A binder at this site has to cover exposed hydrophobic side chains while also accommodating the polar and charged loops beside them. The target is a CYTH domain-containing protein from Rhodospirillales, of which the sequence shown may be a single domain. All structures and binding outcomes described here are predicted by computation, not measured.

Target sequence: MALEIERRFLVRKDVRHLCRAGVRILQGYLPSDGVSTVRVRIAEERATLTIKSLKRGACREELEYPLALDYARRILRHSCEGRVIEKTRYRHCQDGLCWEIDVFHGENAGLVIAEVELDTPDQTVPLPDWIGAEVTTLRAYGNSALSRAPIRRWSAAAA

Starting minibinder, 91 residues: GKSKGSGIDLEAIERRLLALKRNKPKDYKRFLILLIETLALSPNRKINRILTRMIGSVNEASINRDDPEKKDRYISVVKQLFEELKKEAAK

Folding the sequences together gives this model.
């Protein structure tokens, strides 16, 4: 069982020069009852359904099932109640670390989040100058939260 | 056969639920696949919520299949949700 350690950051500079061969991701969240999280994702003409199990201590099992593409499209259109994220994911490796740069579209357009996967919790992360504030623990920047309360709505509330 | 008015194959769902008595990983997987496919074909939001809860509870029963008390509690939840599904599908 491998430990997944991620840190997430806002991107504060134009990084288009780092963004090559991105993967378009469309993903939606089924209404949650608090037991499991069910997510459908389409990337590169492949569809998966992901179930995150009930939390056991600090861990959750994450199970993925392949899904026919037309079924995934139906679920995203009809079953997610508009809780859909559209983004393009780019990979950029620098200083021995591989960053995933997510450029959001639609109602979250303008948001860019960089993620880095670490080997250990205390690993030193050299932060490139295009990295902004860390949002690892800020729930509002999570994909599920953004699907329910996209950033377009934040500025109307914060006036 | 399918239930009238909903297009949901309640008999197939019942067969897969009963097959869980064998407590084999492949039977849980087959049931999850059926539930996911049923979810994809249903436009009714209340039915979709029930199916989503069934998917979660079947998955939890599968994870806990070596703990009979925990597994059976999740299977009981699936059975209760199936009764709700039948009532909703009959509308």
């Amino acid at each position: 069982m491998a430990l997944e350690i991620e840190r997430r950051f806002l991107v504060r500079k134009d990084v288009r020069h780092l963004c090559r061969a991105g993967v378009r991701i469309l993903q939606g969240y089924l209404p949650s009852d608090g037991v499991s999280t069910v997510r459908v994702r389409i990337a590169e003409e492949r569809a998966t359904l992901t179930i995150k199990s009930l939390k056991r201590g600090a861990c959750r099992e994450e199970l993925e099932y392949p899904l026919a593409l037309d079924y995934a499209r139906r679920i995203l259109r009809h079953s997610c109640e508009g809780r859909v994220i559209e983004k393009t994911r780019y990979r950029h490796c620098q200083d021995g670390l591989c960053w995933e740069i997510d450029v959001f579209h639609g109602e979250n357009a303008g948001l860019v989040i960089a993620e880095v996967e670490l080997d250990t919790p205390d690993q030193t992360v050299p932060l490139p100058d295009w990295i902004g504030a860390e949002v690892t623990t800020l729930r509002a920047y999570g994909n599920s939260a953004l699907s329910r309360a996209p950033i377009r709505r934040w500025s109307a509330a914060a006036a | 056969g399918k239930s009238k008015g909903s297009g949901i194959d309640l008999e197939a769902i019942e067969r897969r639920l009963l097959a869980l008595k064998r407590n084999k990983p492949k039977d849980y997987k087959r049931f999850l696949i059926l539930l996911i496919e049923t979810l994809a074909l249903s436009p009714n939001r209340k039915i979709n919520r029930i199916l989503t809860r069934m998917i979660g509870s079947v998955n939890e029963a599968s994870i806990n299949r070596d703990d009979p008390e925990k597994k059976d509690r999740y299977i009981s939840v699936v059975k209760q949700l199936f009764e709700e599904l039948k009532k909703e599908a009959a509308k």

At the start, the binder's helix 2 lays Leu32, Ile36 and Ala40 across a surface formed by target Leu49, Tyr65, Tyr71 and Ile75. Along helix 3, Thr52 and Ile55 cover target Leu30, Val38 and Ile51, Arg53 pairs with target Asp33, and Glu60 hydrogen-bonds to the backbone of target Leu54. Each mutant is made from, and compared with, the best design so far, called the baseline.

If E11D is tested, it should come out about level with the baseline. The substitution shortens an acidic side chain in binder helix 1, and neither version makes lasting contact with the target. The starting design is retained.

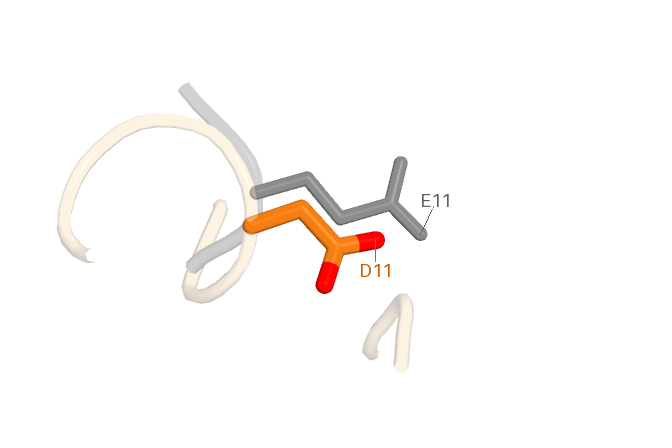
E11D, with the old side chain in gray and the new in orange; target residues, blue in close-ups, are too distant to be drawn here. These views use one predicted model apiece and draw its polar contacts as dashes; some don't hold up in repeat predictions, and the text doesn't count them.

When E37I/E60M/I63N is applied, predicted binding weakens greatly. In the baseline, binder Glu37 rests on target Tyr71, Glu60 bonds to the backbone of target Leu54, and Ile63 lies against target Glu61. The mutant cannot be placed reliably on the target, so its contacts are unknown and no single substitution can be blamed. None is kept.

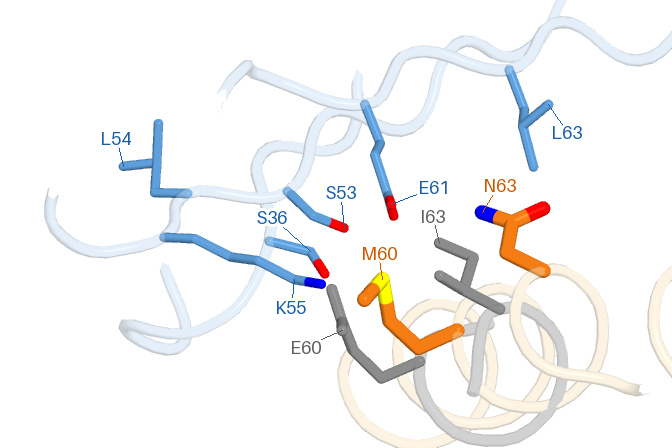
E60M and I63N, with target Ser36, Ser53, Leu54, Lys55, Glu61 and Leu63.

Consider E37D. Relative to the baseline, predicted affinity is raised. The shorter acid in helix 2 only grazes target Tyr71, and binder Leu41 loses its packing on target Arg74. In helix 3, however, Asn59 gains packing and a hydrogen bond with target Ser36, and Glu60 bonds to that serine's backbone. The benefit may therefore come from a small reseating of the binder. This mutant becomes the baseline.

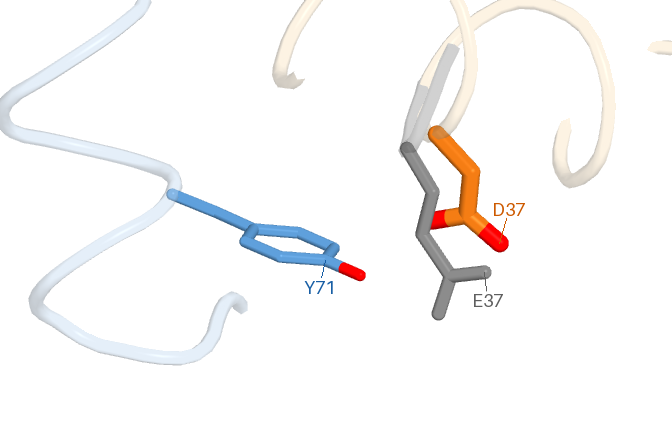
E37D beside target Tyr71.

If E60M is tested alone, it should fall far behind the baseline. Binder Glu60 hydrogen-bonds to target Ser36 and to the backbone at target Ser36 and Leu54. Methionine lies against target Val35 and Ser53 but makes none of these bonds, and binder Asn59 also loses its hold on Ser36. Nonpolar contact appears to be a poor replacement for a carboxylate that accepts hydrogen bonds from these loops.

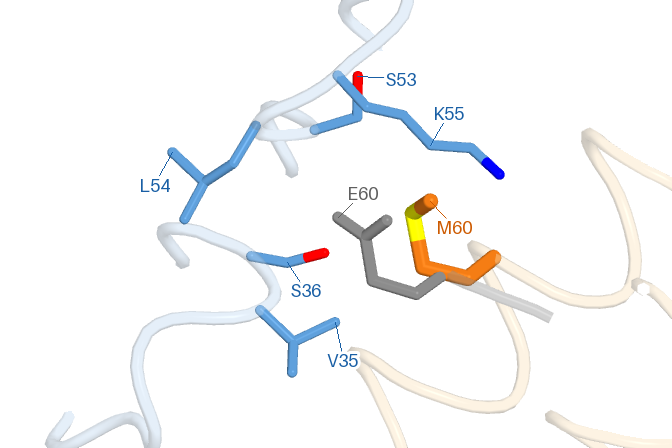
E60M among target Val35, Ser36, Ser53, Leu54 and Lys55.

When A40N is applied, binding is expected to weaken. Ala40 in binder helix 2 sits against target Tyr71 and Ile75, whereas asparagine keeps only the tyrosine. New contacts from binder Arg49 and Thr52 to target Pro31 and Ser32 do not compensate. A methyl group probably suits this hydrophobic spot better than a larger, polar amide.

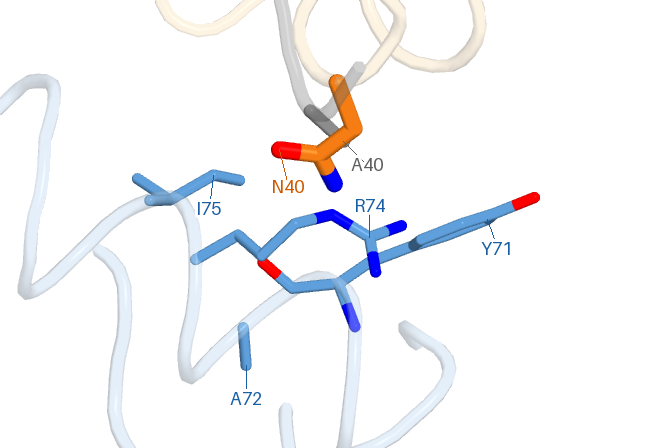
A40N facing target Tyr71, Ala72, Arg74 and Ile75.

Consider S57I. The computed affinity is far lower than that of the baseline. Ser57 in binder helix 3 only brushes target Val35, while isoleucine packs against it. Binder Gly56 gains a backbone hydrogen bond to target Ser36, but Glu60 loses target Val35 and the Ser36 backbone, and Leu39 leaves target Ile75. The added bulk seems to displace more useful interactions than it creates.

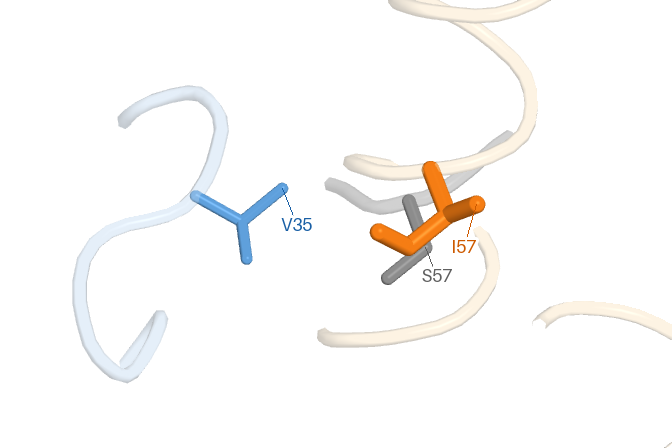
S57I beside target Val35.

If Y74K is tested, it should trail the baseline by a wide margin. Tyr74 in binder helix 4 lightly touches target Val35 and Leu54, and lysine has no persistent partner. Although binder Arg53 gains a salt bridge to target Asp33, Asn59 no longer packs against target Ser36, Glu60 loses that residue's backbone, and Leu39 loses target Ile75. The ring may support the neighboring interface in a way that a flexible cation cannot.

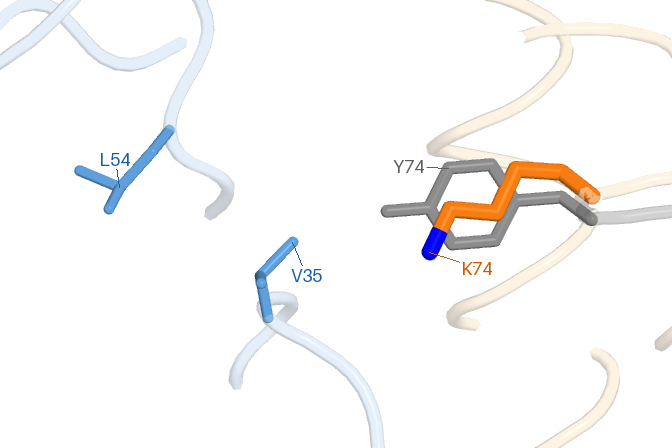
Y74K near target Val35 and Leu54.

When K29R is applied, modelled binding strengthens. Lys29 in binder helix 2 is in marginal contact with target Tyr65, arginine makes no stable contact, and nothing else is gained or lost. The contacts do not explain the improvement. Arg29 joins Asp37 in the baseline.

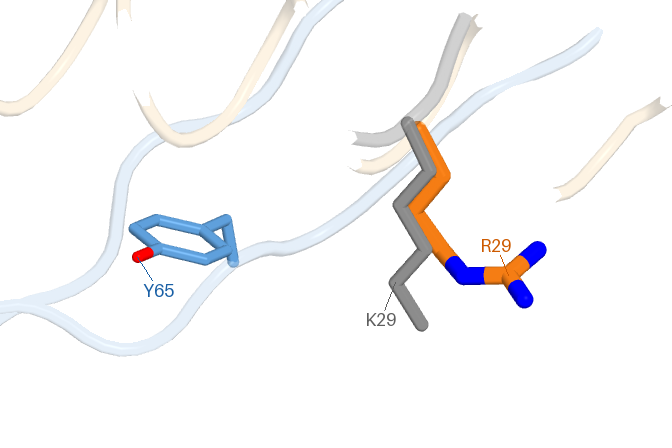
K29R near target Tyr65.

Consider I33D/D37R/A40R. Predicted affinity is greatly lowered. At binder position 33, packing against target Tyr65 gives way to a hydrogen bond. Arg37 loses the faint contacts of Asp37 with target Tyr65 and Tyr71, and Arg40 keeps Tyr71 but loses target Ile75. Placing charges where nonpolar side chains met the target is plausibly costly, though the share of each substitution is unresolved.

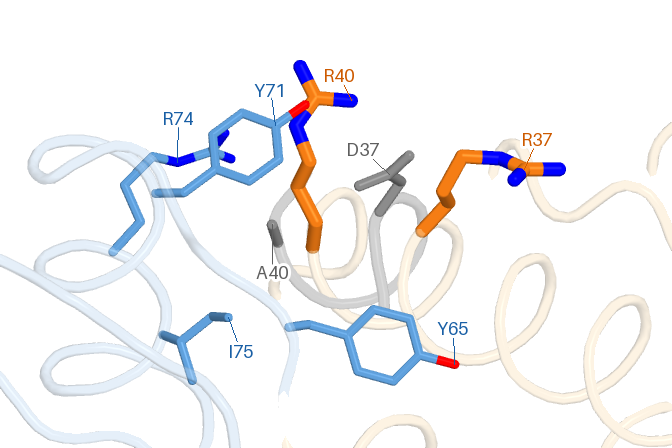
A40R and D37R, with target Tyr65, Tyr71, Arg74 and Ile75.

If N59L is tested, it should come out far behind the baseline. Asn59 in binder helix 3 lies against target Ile51 and Ser36 and hydrogen-bonds to the serine. Leucine is similar in size, but its side chain cannot form that bond. The mutant has no dependable bound arrangement, so the importance of the amide is inferred from the baseline contacts.

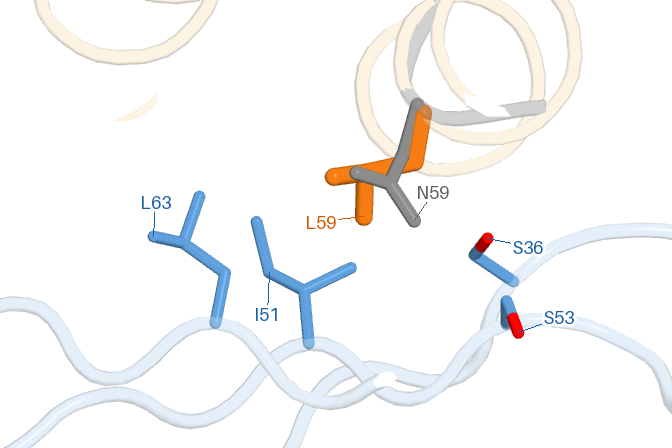
N59L laid onto the earlier design's pose, with target Ser36, Ile51, Ser53 and Leu63.

When G56A is applied, binding is predicted to weaken sharply. Gly56 in binder helix 3 skims target Val35 and Ser36, and alanine packs against both. Binder Thr52 gains target Ser32, but Asn59 loses its packing on Ser36, Glu60 its bond to the Ser36 backbone, and Leu32 its contact with target Ile51. In this sequence background, the added methyl group may shift the helix against the loop.

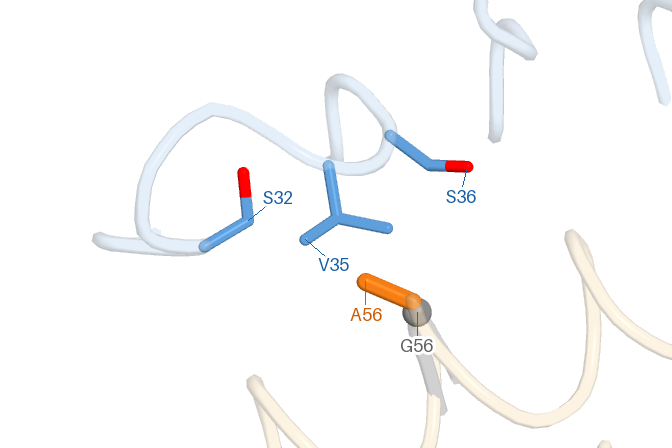
G56A facing target Ser32, Val35 and Ser36.

Consider I63V. Relative to the baseline, the expected affinity is about the same. Ile63 in binder helix 3 contacts target Ser53, Arg56 and Glu61, and its backbone hydrogen-bonds to Arg56. Valine gives up the arginine but keeps the other partners, which is apparently sufficient. The baseline retains isoleucine.

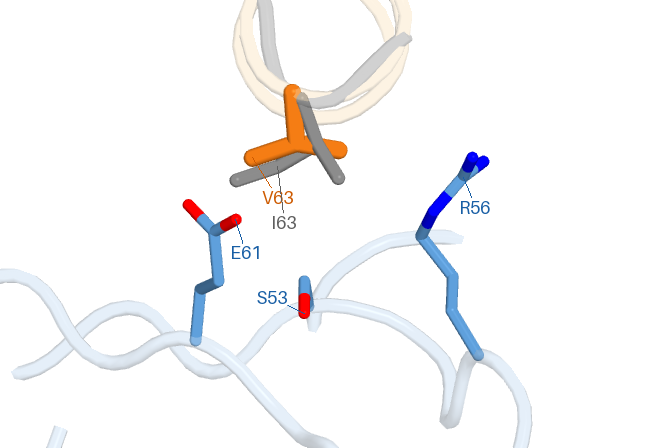
I63V with target Ser53, Arg56 and Glu61.

If L39M is tested, it should finish behind the baseline. Leu39 in binder helix 2 touches target Ile75, and methionine reaches target Leu30 and Ser79 as well. Meanwhile, binder Leu32 loses target Ile51 and Ile63 loses target Ser53. The longer side chain may gain local contact at the expense of the fit elsewhere.

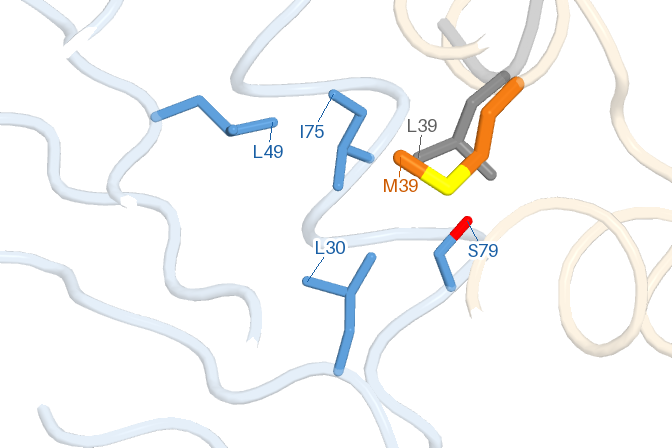
L39M among target Leu30, Leu49, Ile75 and Ser79.

When L32F is applied, computed binding becomes much weaker. Leu32 in binder helix 2 rests on Ile51 in a target strand, whereas the mutant yields no trustworthy placement. A rigid aromatic ring may be too large for this space, although there are no new contacts to confirm that reading.

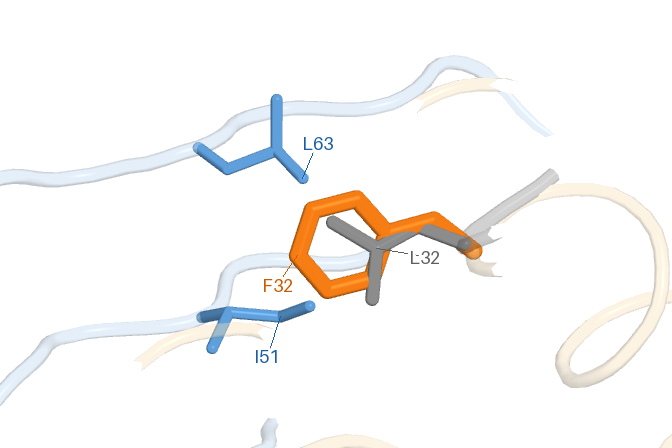
L32F near target Ile51 and Leu63.

Consider I55G. Predicted affinity drops far below the baseline. Ile55 in binder helix 3 covers target Val38 and Ile51, and with glycine there the binder's position on the target becomes uncertain. Glycine removes the hydrophobic side chain and also tends to destabilize helices, so either effect could contribute.

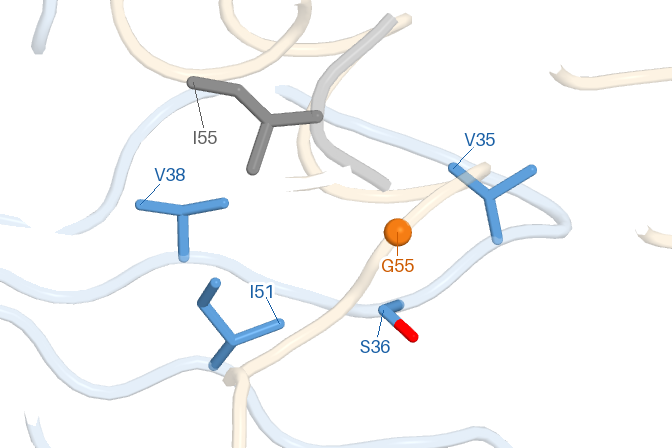
I55G laid onto the earlier design's pose, with target Val35, Ser36, Val38 and Ile51.

If I33V/D37E/P43K is tested, it should come out roughly even with the baseline. Binder Val33 keeps the contact with target Tyr65, Glu37 packs more fully on target Tyr71, and Lys43, in a loop, meets target His78 as proline did. Binder Arg45 gains a salt bridge to target Glu81. The substitutions may be individually mild here or may offset one another, and none is carried forward.

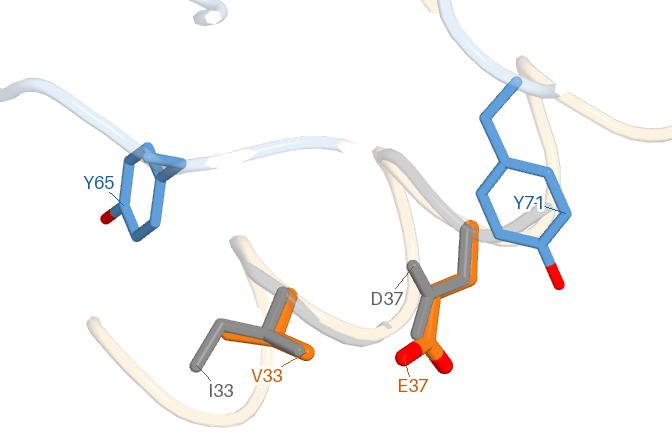
D37E and I33V, with target Tyr65 and Tyr71.

When I63A is applied, binding is expected to weaken. Alanine preserves the backbone hydrogen bond to target Arg56 and the contact with target Glu61, but no longer packs against Ser53 or Arg56. Elsewhere, binder Leu32 moves from target Ile51 to Leu63, while Gly56 and Glu60 gain contacts with target Ser36 and Ser53, respectively. Since valine is tolerated, alanine is probably too small to fill this position.

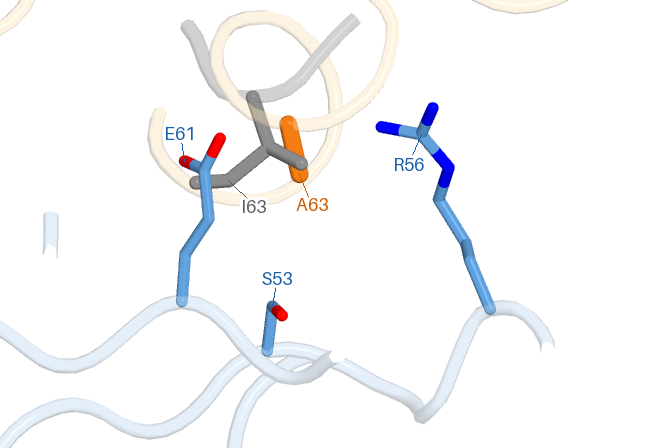
I63A with target Ser53, Arg56 and Glu61.

Consider I33P/G56A/I63V. Relative to the baseline, predicted affinity is raised. Binder Pro33 keeps the packing on target Tyr65. Ala56 packs against target Val35 and Ser36, which glycine only skimmed, and its backbone hydrogen-bonds to Ser36. Val63 retains target Ser53, Glu61 and the backbone bond to Arg56, though not the packing on that arginine. Binder Thr52 gains target Ser32, and Glu60 stops packing on Ser36. Because G56A alone is strongly unfavorable and I63V alone is neutral, Pro33 or the combination may seat the helices so that the methyl group fits. Proline is not tested alone, so the credit cannot be divided. All three substitutions are kept.

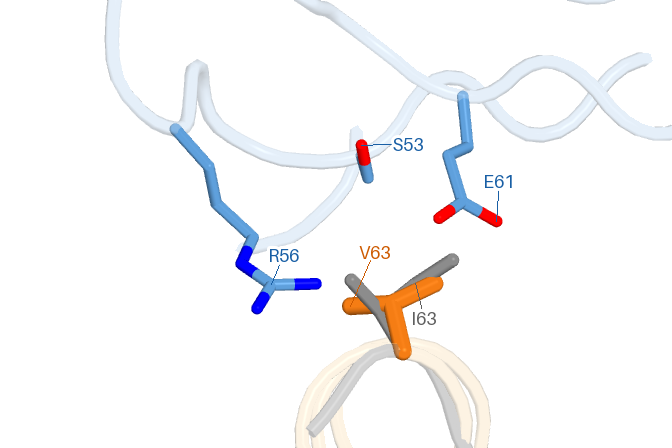
I63V from I33P/G56A/I63V, with target Ser53, Arg56 and Glu61.

The best design overall carries K29R/I33P/E37D/G56A/I63V. It is predicted to bind far better than the starting design, and its interface is modelled with confidence.

Final sequence: GKSKGSGIDLEAIERRLLALKRNKPKDYRRFLPLLIDTLALSPNRKINRILTRMIASVNEASVNRDDPEKKDRYISVVKQLFEELKKEAAK

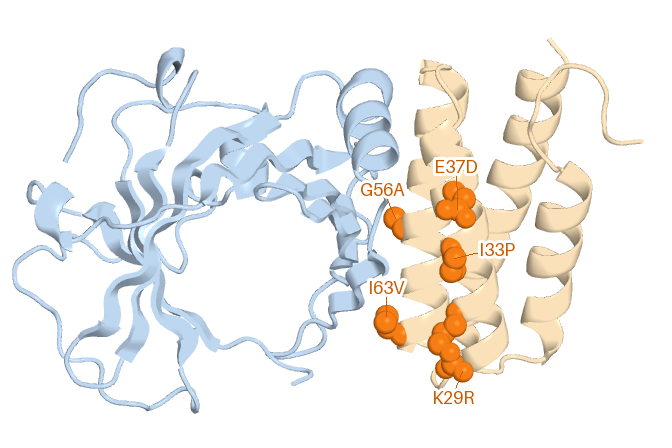
The whole final complex, with the target in pale blue, the binder in pale orange and the side chains that differ from the start as orange spheres.

For this target, the predictions favor a binder that covers the hydrophobic surface with modestly sized nonpolar side chains. Binder Leu32, Ile36 and Ile55 lie over target Leu49, Ile51 and Tyr65, and a small Ala40 fits against target Tyr71 and Ile75. Leucine is preferred to methionine at binder position 39, and position 63 does better with isoleucine or valine than with alanine. At the target loops the predictions favor hydrogen-bonding groups, namely the amide of binder Asn59 for target Ser36 and the carboxylate of Glu60 for Ser36 and the Leu54 backbone, with binder Ser57 and Tyr74 retained nearby. Binder Asn48, Arg49 and Arg53 add polar links to target Ser79, Glu81 and Asp33, respectively, although no mutant tests them.

The predictions also favor Asp37 and Arg29 in the binder, despite little direct contact, and favor Ala56 only in the company of Pro33 and Val63. They disfavor phenylalanine at binder position 32, larger polar residues at 40, glycine at 55, isoleucine at 57, lysine at 74 and nonpolar replacements at 59 or 60. Extra local packing is generally predicted to be a poor trade when it costs the hydrogen bonds around target Ser36.